# Substitutions in an antibody Fv against a bacterial ABM domain-containing protein

The target is a bacterial ABM domain-containing protein: MPENLTVIAHLRAKPGQETALRDALTALVEPTLREPGCIAYDLHVAVDEAGSFHFHEVWRGPDEHAANLQRPHLRAFLAQADDLLDGDIHVNLLRRLAPVT

The starting Fv, numbered sequentially along each chain: VH: DVQLQESGPSLVKPSQTLSLTCSVTGDSIHTNLWSWIRKFPGNRLEYMGYVMYGGLSSYNPSLKSRISITRDTSKNQYYLDLNSVTTEDTATYYCANDVKGYWGQGTLVTVSA VL: DIVLTQSPATLSVTPGNSVSLSCRASQSVEESLHWYQQKSHESPRLLIKYASTLESGIPSRFSGSGSGTDFTLSINSVETEDFGMYFCQQVYSMPATFGGGTKLEIK

Here is the predicted structure of the unmutated complex.
């Protein structure tokens, strides 16, 4: 059986854009959770850096993650991302090893 | 103004690798999705794939064994490598930003002995 | 792959008349369908995104409708600059396939 895809994405706000980035990322959560292939879509902020955010995502597979990139809510965020982000979005694609059940 | 400009050879011999560069000005490529699309003689368009934020790539399965799309954010460029070309790869190649709807002007690549 | 079938293949129209172009998907793409125009020797130009949203800078005589599998691009009062190829593209699933195109030509 194909295994779920885990994605860790790290986003850092430009200085002075921390609240704006938080609000933009928070707005992605509910629409993304409604996508058929989305199993988890958790937004975190670093305990020691207010403008440093992480998504922990779980998707049914690579195709569903790719479809998320085409959704209007994600594209709307990407259209403004250069104004909000300091540097790149860092993404890791992962296969969960534990727990297995 | 955002501009995408394809560059590379206009003639490639069969079995060689077709390598193209897309130079982007007026926008940064470190976010979004950045695509390669080609148009065959006869007006058929084929979505080849993209490189996305984080430097990850996704490809049309029909090309998966031959295609590589990569980027260099320090140069604000992204690239197409298509291996083992045949005359059926003759097409106009476009770079594009899917999210913002911007396209380069296209470059014709002819594969001929 | 999701197949997009455009019809008609060619549509001849006198400037000033209105036309509708069809795009049918082999499975539901919800509203994730874009429309492009391509004139000779030019790159494609995005007209409509997500079935019905007019792209900035595109004349209001262009409109899009539909969802699921059946989509329509409408051009009210065709102008001479509108002649060329029209393509639909689905962006629901990878690969983001295109239709075969409709050629809009002067009658």
């Amino acid at each position: 059986m194909p295994e779920n895809l885990t994605v860790i994405a790290h986003l850092r706000a430009k200085p002075g854009q921390e609240t704006a980035l938080r609000d933009a990322l928070t707005a992605l959560v509910e629409p993304t959770l409604r996508e058929p292939g989305c199993i988890a879509y958790d937004l975190h902020v670093a305990v020691d850096e207010a403008g440093s955010f992480h998504f922990h995502e779980v998707w049914r597979g690579p195709d569903e993650h790719a479809a998320n990139l085409q959704r209007p809510h994600l594209r709307a965020f990407l259209a403004q991302a250069d104004d909000l982000l300091d540097g790149d979005i860092h993404v890791n694609l992962l296969r969960r090893l534990a727990p297995v059940t | 103004d955002v501009q995408l400009q394809e560059s590379g050879p206009s003639l490639v011999k069969p079995s060689q690798t077709l390598s193209l560069t897309c130079s982007v000005t007026g926008d940064s490529i470190h976010t979004n999705l950045w695509s390669w699309i080609r148009k065959f003689p006869g007006n058929r368009l084929e979505y080849m794939g993209y490189v996305m934020y984080g430097g990850l790539s996704s490809y049309n399965p029909s090309l998966k064994s031959r295609i590589s799309i990569t980027r260099d954010t320090s140069k604000n460029q992204y690239y197409l490598d298509l291996n083992s070309v045949t005359t059926e790869d003759t097409a106009t190649y476009y770079c594009a930003n899917d999210v913002k709807g911007y396209w380069g002007q296209g470059t014709l690549v002819t594969v001929s002995a | 792959d999701i197949v997009l079938t455009q019809s008609p293949a060619t549509l001849s129209v006198t400037p000033g008349n209105s036309v509708s172009l069809s795009c049918r998907a082999s499975q539901s793409v919800e509203e994730s369908l874009h429309w492009y125009q391509q004139k000779s020797h030019e790159s494609p130009r995005l007209l409509i995104k997500y079935a019905s949203t007019l792209e900035s800078g595109i004349p209001s005589r262009f409109s899009g409708s539909g969802s699921g599998t059946d989509f329509t691009l409408s051009i009210n009062s065709v102008e001479t600059e509108d002649f060329g190829m029209y393509f639909c593209q689905q962006v629901y699933s990878m690969p983001a396939t295109f239709g075969g195109g409709t050629k809009l030509e002067i009658k």

All structures and outcomes here are computational predictions, not measurements.

## Heavy-chain L56I and light-chain Y92Q

Problem: Heavy-chain Leu56 rests on target Val91 and Leu93, while light-chain Tyr92 lies against target Arg71 with a backbone hydrogen bond. Could you tell me whether L56I with Y92Q improves affinity?

Solution: Yes, predicted affinity improves, making this the parent for the next step. Ile56 keeps both contacts. Gln92 only grazes the target, but light-chain Val91 takes up a backbone bond to Arg71 and light-chain Met94 reaches target Ala66, which may compensate.

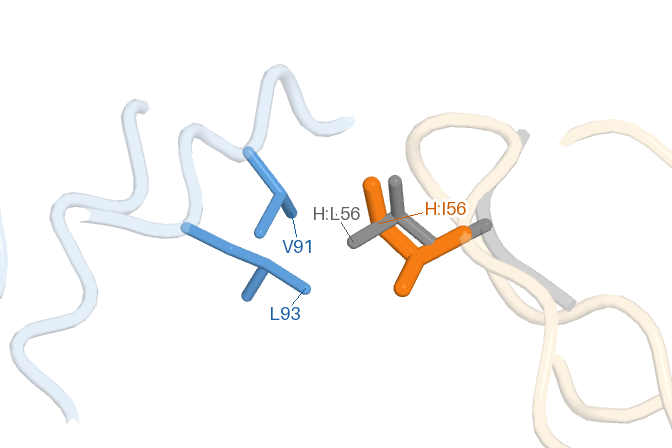
Heavy-chain L56I, with the old side chain gray, the new one orange, and target Val91 and Leu93 blue. Throughout, dashed lines are the polar contacts of just the one model drawn; the text counts only contacts that most of the models share.

## Heavy-chain G54H and I56Y

Problem: Heavy-chain Gly54 bonds backbone to backbone with target Ile89, and Ile56 touches target Val91 and Leu93. Should I expect G54H with I56Y to leave binding intact, or change it?

Solution: Change it, much for the worse, by prediction. No reliable pose emerges. Perhaps the larger rings crowd the target's strands.

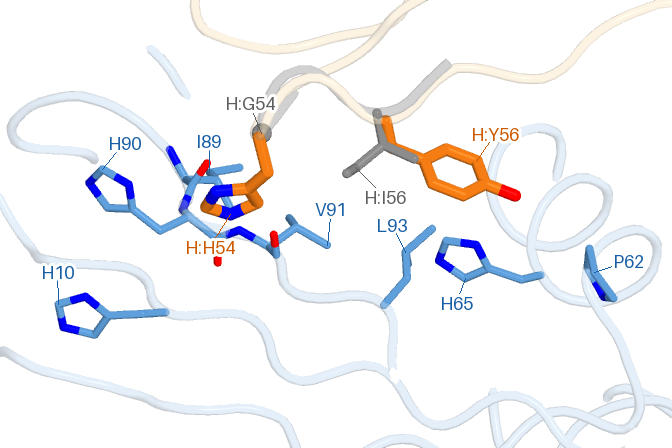
Heavy-chain G54H and I56Y, overlaid on the parent's pose near target Ile89, Val91 and Leu93.

## Heavy-chain V99T and light-chain Y50N

Problem: Heavy-chain Val99 contacts target Arg75, Leu78 and Ala79. Light-chain Tyr50 touches target Pro72 and bonds to the Gln70 backbone. Would the V99T/Y50N variant outcompete the parent?

Solution: No, it is predicted to lose badly. Thr99 retains only Arg75, and Asn50 only Pro72. Light-chain His34 gains a bond to target Arg75, but light-chain Val91 loses its bond to target Arg71. The polar replacements probably cover this helix less well.

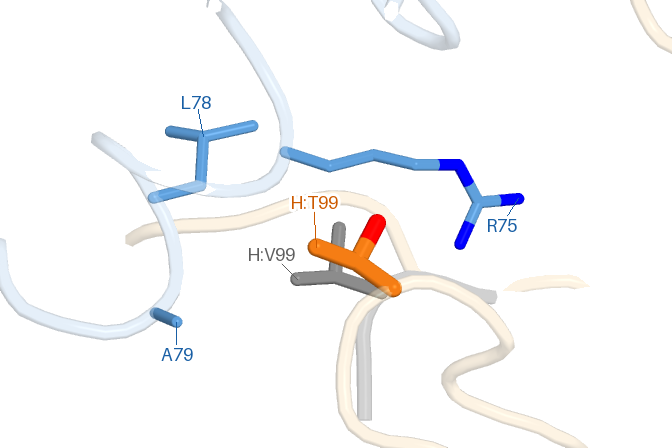
Heavy-chain V99T beside target Arg75, Leu78 and Ala79.

## Heavy-chain T31I and G54P

Problem: Heavy-chain Thr31 hydrogen-bonds to target Asp82, and Gly54 to target Ile89. Would you expect T31I with G54P to help engagement?

Solution: No, it is expected to hinder engagement severely. Ile31 merely brushes the target, Pro54 makes no lasting contact, and heavy-chain Tyr53 leaves target Leu69 and Leu78, though new bonds form elsewhere. Proline lacks an amide hydrogen and stiffens the loop, so it may prevent the backbone pairing.

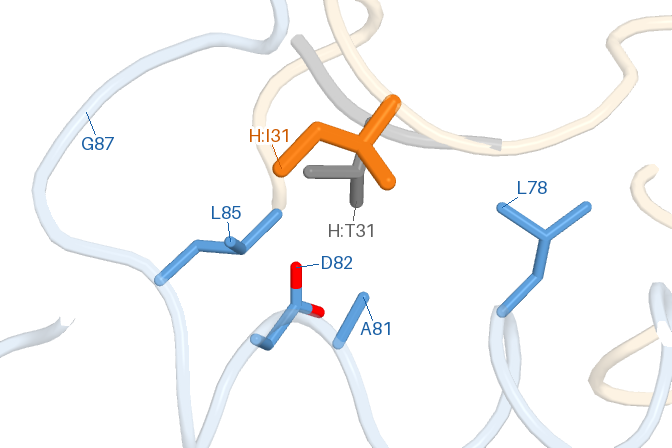
Heavy-chain T31I near target Ala81, Asp82 and Leu85.

## Heavy-chain Y53I and light-chain V91Q

Problem: Heavy-chain Tyr53 nestles among target Leu69, Leu78, Ile89 and Val91. Light-chain Val91 contacts target Gln70 and Arg71. Can I order Y53I with V91Q without worrying about losing binding?

Solution: No, predicted binding drops sharply. The Fv cannot be placed with confidence. Isoleucine may be too short for the hydrophobic patch the ring covers, though either substitution could be responsible.

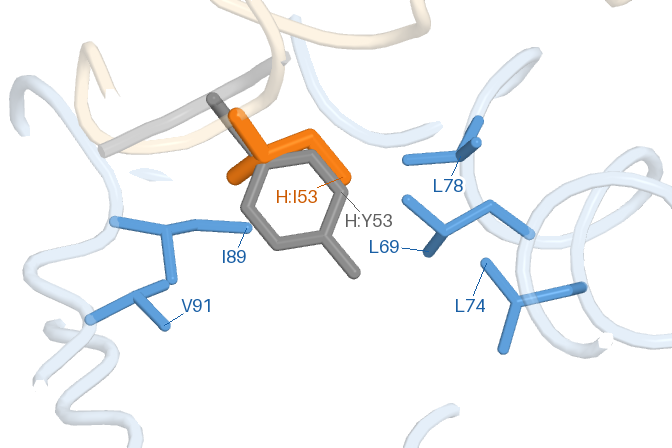
Heavy-chain Y53I among target Leu69, Leu78, Ile89 and Val91.

## Heavy-chain Y50H and light-chain Y50W

Problem: Heavy-chain Tyr50 touches target Leu69, and light-chain Tyr50 meets target Gln70 and Pro72. Is heavy-chain Y50H with light-chain Y50W an upgrade over the parent?

Solution: No, it is a large predicted downgrade. The pose is too uncertain for contacts to explain why.

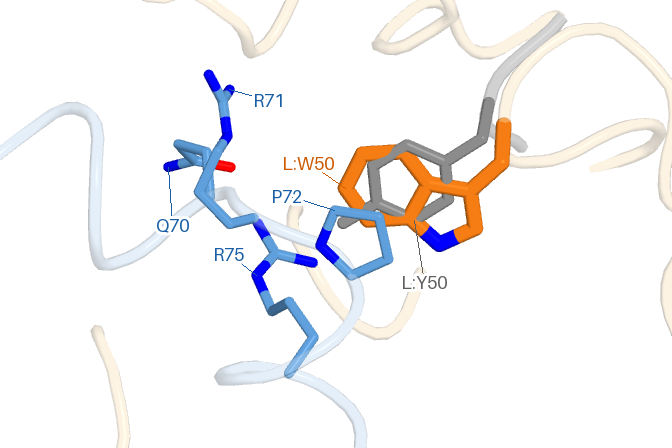
Light-chain Y50W, overlaid on the parent's pose near target Gln70, Pro72 and Arg75.

## Heavy-chain D27T and M52L

Problem: Heavy-chain Asp27 sits near the like-charged target Asp82, and Met52 lies against target His65 and Leu69. Could you tell me whether D27T with M52L improves affinity?

Solution: No, computed affinity falls steeply, with no dependable pose. Removing a repulsion ought to help, so branched leucine may fit poorly where flexible methionine sits, but this step cannot separate the two.

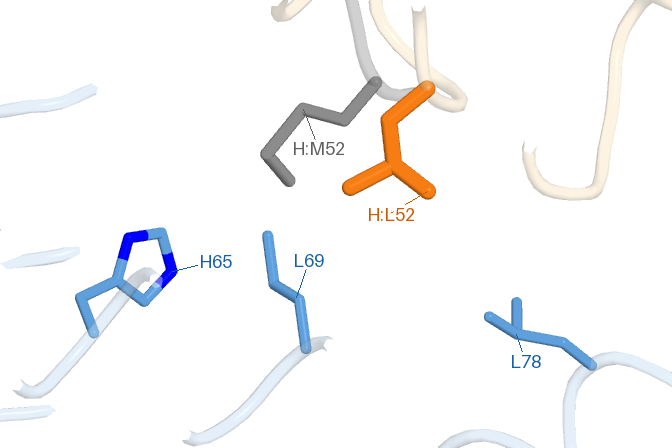
Heavy-chain M52L beside target His65, Leu69 and Leu78.

## Heavy-chain Y50W and D98A

Problem: Heavy-chain Tyr50 contacts target Leu69, and Asp98 makes a backbone hydrogen bond with target Arg75. Should I expect Y50W with D98A to leave binding intact, or change it?

Solution: Change it, with modelled binding far worse. The placement is unreliable. Tryptophan may be too bulky, or alanine may alter the shape of CDR-H3.

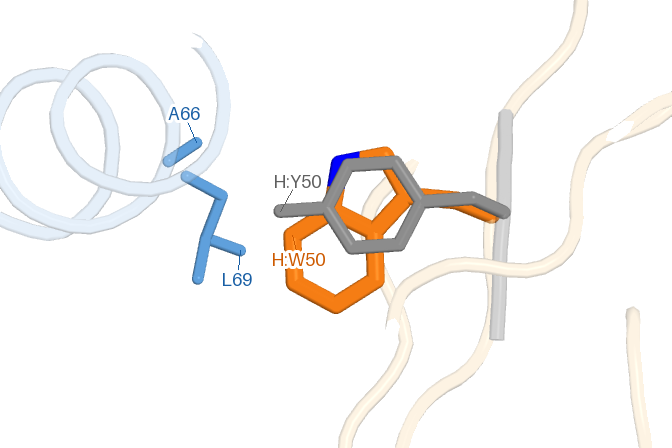
Heavy-chain Y50W, overlaid on the parent's pose near target Ala66 and Leu69.

## Heavy-chain T31L and G101D

Problem: Heavy-chain Thr31 bonds to target Asp82, while Gly101 has no consistent target partner. Would the T31L/G101D variant outcompete the parent?

Solution: Yes, it is predicted to, and it becomes the parent. Leu31 settles against target Ala81, Asp82, Leu85 and Ile89, while Asp101 still lacks a partner. Trading a hydrogen bond for broader, mostly nonpolar contact may help, though neither substitution is tested alone.

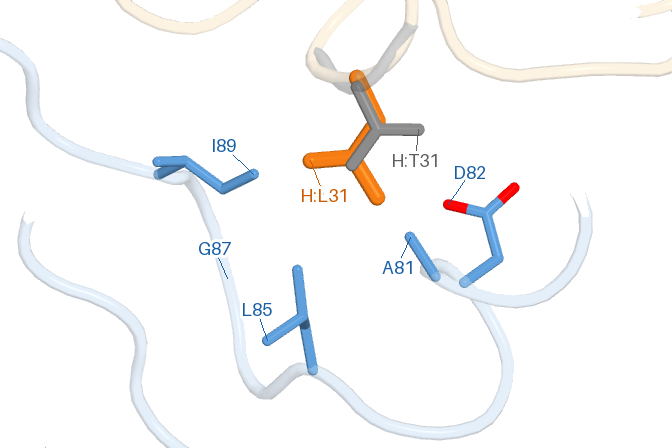
Heavy-chain T31L with target Ala81, Asp82, Leu85 and Ile89.

## Light-chain Y50F and V91T

Problem: Light-chain Tyr50 bonds to the target's Gln70 backbone and touches Pro72. Light-chain Val91 contacts target Gln70 and bonds to Arg71. Would you expect Y50F with V91T to help engagement?

Solution: No, predicted engagement suffers greatly. Phe50 meets target Pro72 and Arg75, and Thr91 keeps Gln70, but both hydrogen bonds vanish and CDR-H3 loses contacts too. The missing tyrosine hydroxyl plausibly contributes.

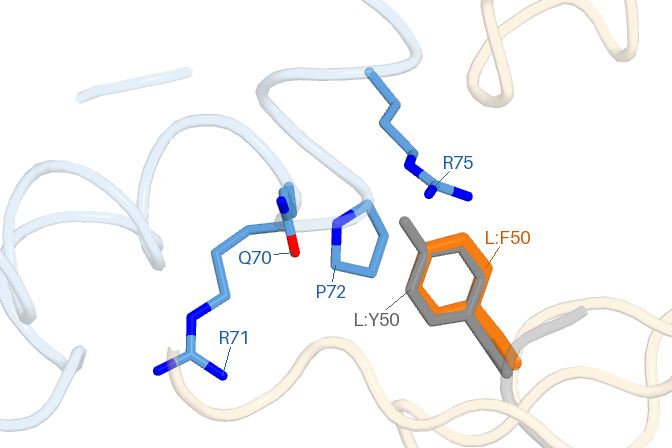
Light-chain Y50F beside target Gln70, Pro72 and Arg75.

## Heavy-chain M52Q and I56V

Problem: Heavy-chain Met52 touches target His65 and Leu69, and Ile56 touches target Val91 and Leu93. Can I order M52Q with I56V without worrying about losing binding?

Solution: Yes, predicted binding holds about steady, though the parent is kept. Gln52 retains Leu69, and Val56 both its partners. Glutamine's similar length and flexibility may let it stand in for methionine.

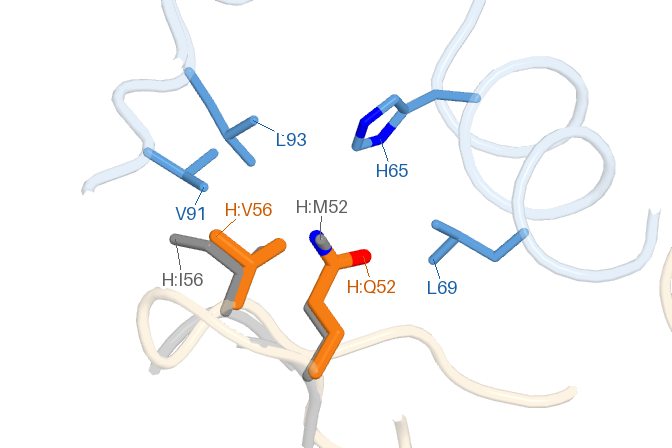
Heavy-chain M52Q and I56V with target His65, Leu69, Val91 and Leu93.

## Heavy-chain L33F and M52F

Problem: Heavy-chain Leu33 and Met52 share target Leu69, and Met52 also reaches target His65. Is L33F with M52F an upgrade?

Solution: No, it is a major computed downgrade. Both rings contact Leu69, and Phe52 adds target Leu78. However, heavy-chain Tyr50 and Tyr53 lose Leu69, and Gly54 loses its bond to target Ile89. The added bulk seems to displace its neighbours.

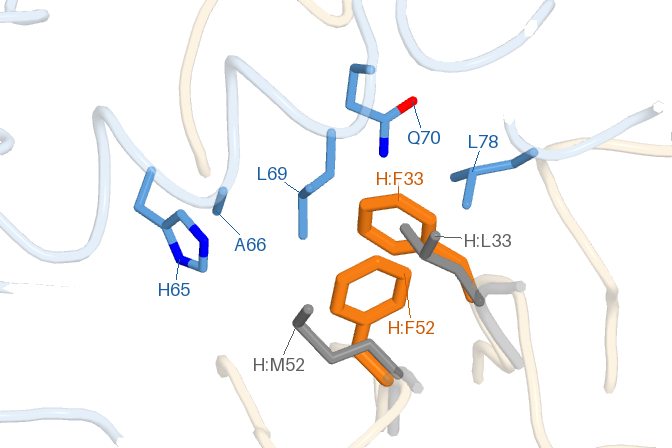
Heavy-chain L33F and M52F near target His65, Leu69 and Leu78.

## Heavy-chain L31K and Y53A

Problem: Heavy-chain Leu31 covers target Ala81, Asp82, Leu85 and Ile89, while Tyr53 covers target Leu69, Leu78, Ile89 and Val91. Could you tell me whether L31K with Y53A improves affinity?

Solution: No, predicted affinity drops heavily, and no trustworthy pose remains. Adding a charge and removing a ring probably suits this largely hydrophobic surface poorly.

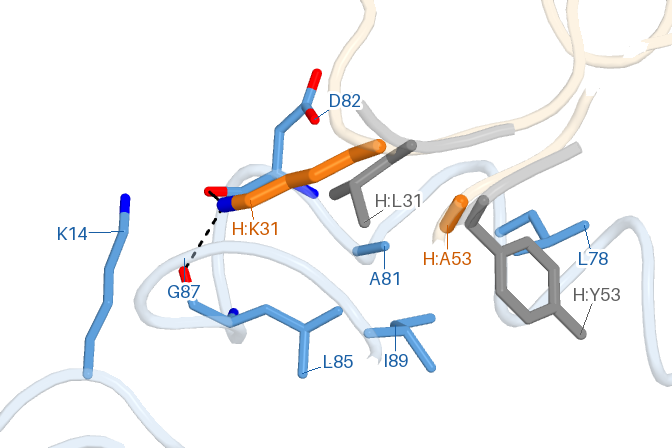
Heavy-chain L31K and Y53A near target Leu78, Asp82, Leu85 and Ile89.

## Heavy-chain I29K and light-chain Q92Y

Problem: Heavy-chain Ile29 has no stable target contact, and light-chain Gln92 grazes target Ala67 and Arg71. Should I expect I29K with Q92Y to leave binding intact, or change it?

Solution: Change it, for the better, by prediction, and both substitutions carry forward. Tyr92 regains its packing and backbone bond with target Arg71 and adds Pro36. Lys29 skims target Asp82 and Asp88, where its positive charge may help. The pose shifts: heavy-chain Leu31 moves onto target Leu69 and Leu78, and heavy-chain His30 gains a backbone bond to Asp88. Either substitution could drive the gain.

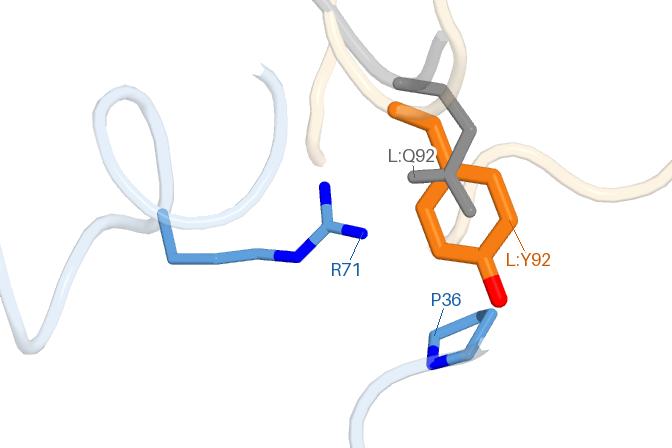
Light-chain Q92Y beside target Pro36 and Arg71.

## Heavy-chain Y53L and I56W

Problem: Heavy-chain Tyr53 now bonds to target His65 and contacts Leu69, Val91 and Leu93. Heavy-chain Ile56 touches target Pro62 and Leu93. Would the Y53L/I56W variant outcompete the parent?

Solution: No, it is expected to lose. Trp56 keeps both partners, but Leu53 reaches only target Val91, suggesting that the lost ring and hydroxyl matter.

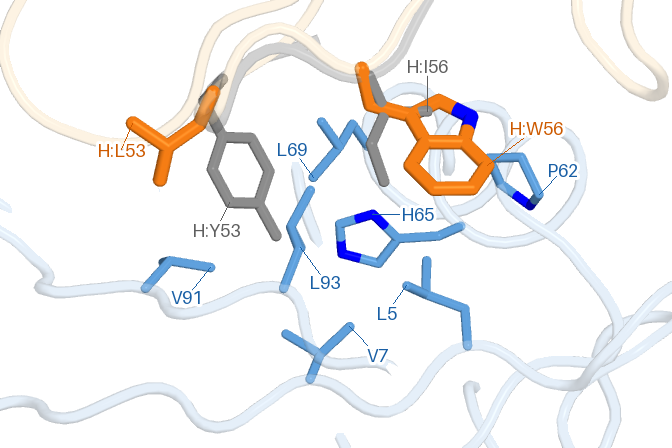
Heavy-chain Y53L and I56W with target Pro62, His65, Val91 and Leu93.

## Heavy-chain K29I and L31V

Problem: Heavy-chain Lys29 brushes target Asp82 and Asp88, and Leu31 rests on target Leu69 and Leu78. Would you expect K29I with L31V to help engagement?

Solution: No, modelled engagement weakens. The pose shifts, putting Val31 on target Ala81, Leu85 and Ile89. Despite new packing elsewhere, heavy-chain His30 loses its bond to target Asp88, and heavy-chain Leu33 leaves target Ala66 and Gln70. Lysine's charge or leucine's reach may support the parent's pose.

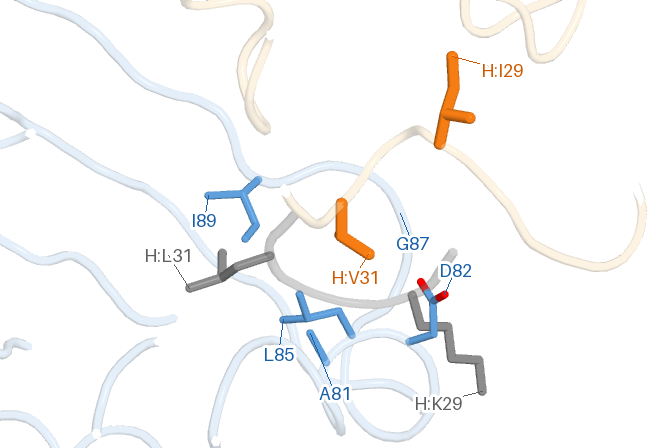
Heavy-chain K29I and L31V near target Ala81, Leu85 and Ile89, with the parent overlaid on the new pose.

## What the predictions favor

The best design carries heavy-chain I29K, T31L, L56I and G101D with the original light chain, and is predicted to bind far better than the start: VH: DVQLQESGPSLVKPSQTLSLTCSVTGDSKHLNLWSWIRKFPGNRLEYMGYVMYGGISSYNPSLKSRISITRDTSKNQYYLDLNSVTTEDTATYYCANDVKDYWGQGTLVTVSA VL: DIVLTQSPATLSVTPGNSVSLSCRASQSVEESLHWYQQKSHESPRLLIKYASTLESGIPSRFSGSGSGTDFTLSINSVETEDFGMYFCQQVYSMPATFGGGTKLEIK

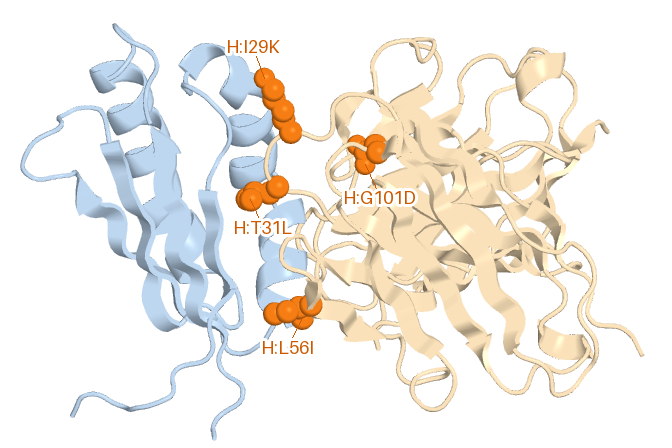
The final complex, with the target pale blue, the binder pale orange and the changed side chains as orange spheres.

The predictions favor a hydrophobic centre on the heavy chain: leucine at 31 against target Leu69 and Leu78, tyrosine at 53 spanning target His65, Leu69, Val91 and Leu93, a slender, flexible residue at 52, and a modest aliphatic one at 56.

Around it, they favor polar anchors. In the best design, heavy-chain Tyr50 and Ser58 hydrogen-bond to target Asp63, and heavy-chain Asp101 forms a salt bridge with target Arg75. Light-chain Tyr50 and Tyr92 bond to target Gln70 and Arg71, respectively.

They disfavor replacing heavy-chain Gly54, Tyr53 or either chain's Tyr50, putting rings at heavy-chain 33 and 52, and making heavy-chain Val99 or light-chain Val91 polar. Since every step pairs two substitutions, each single-position preference remains an inference.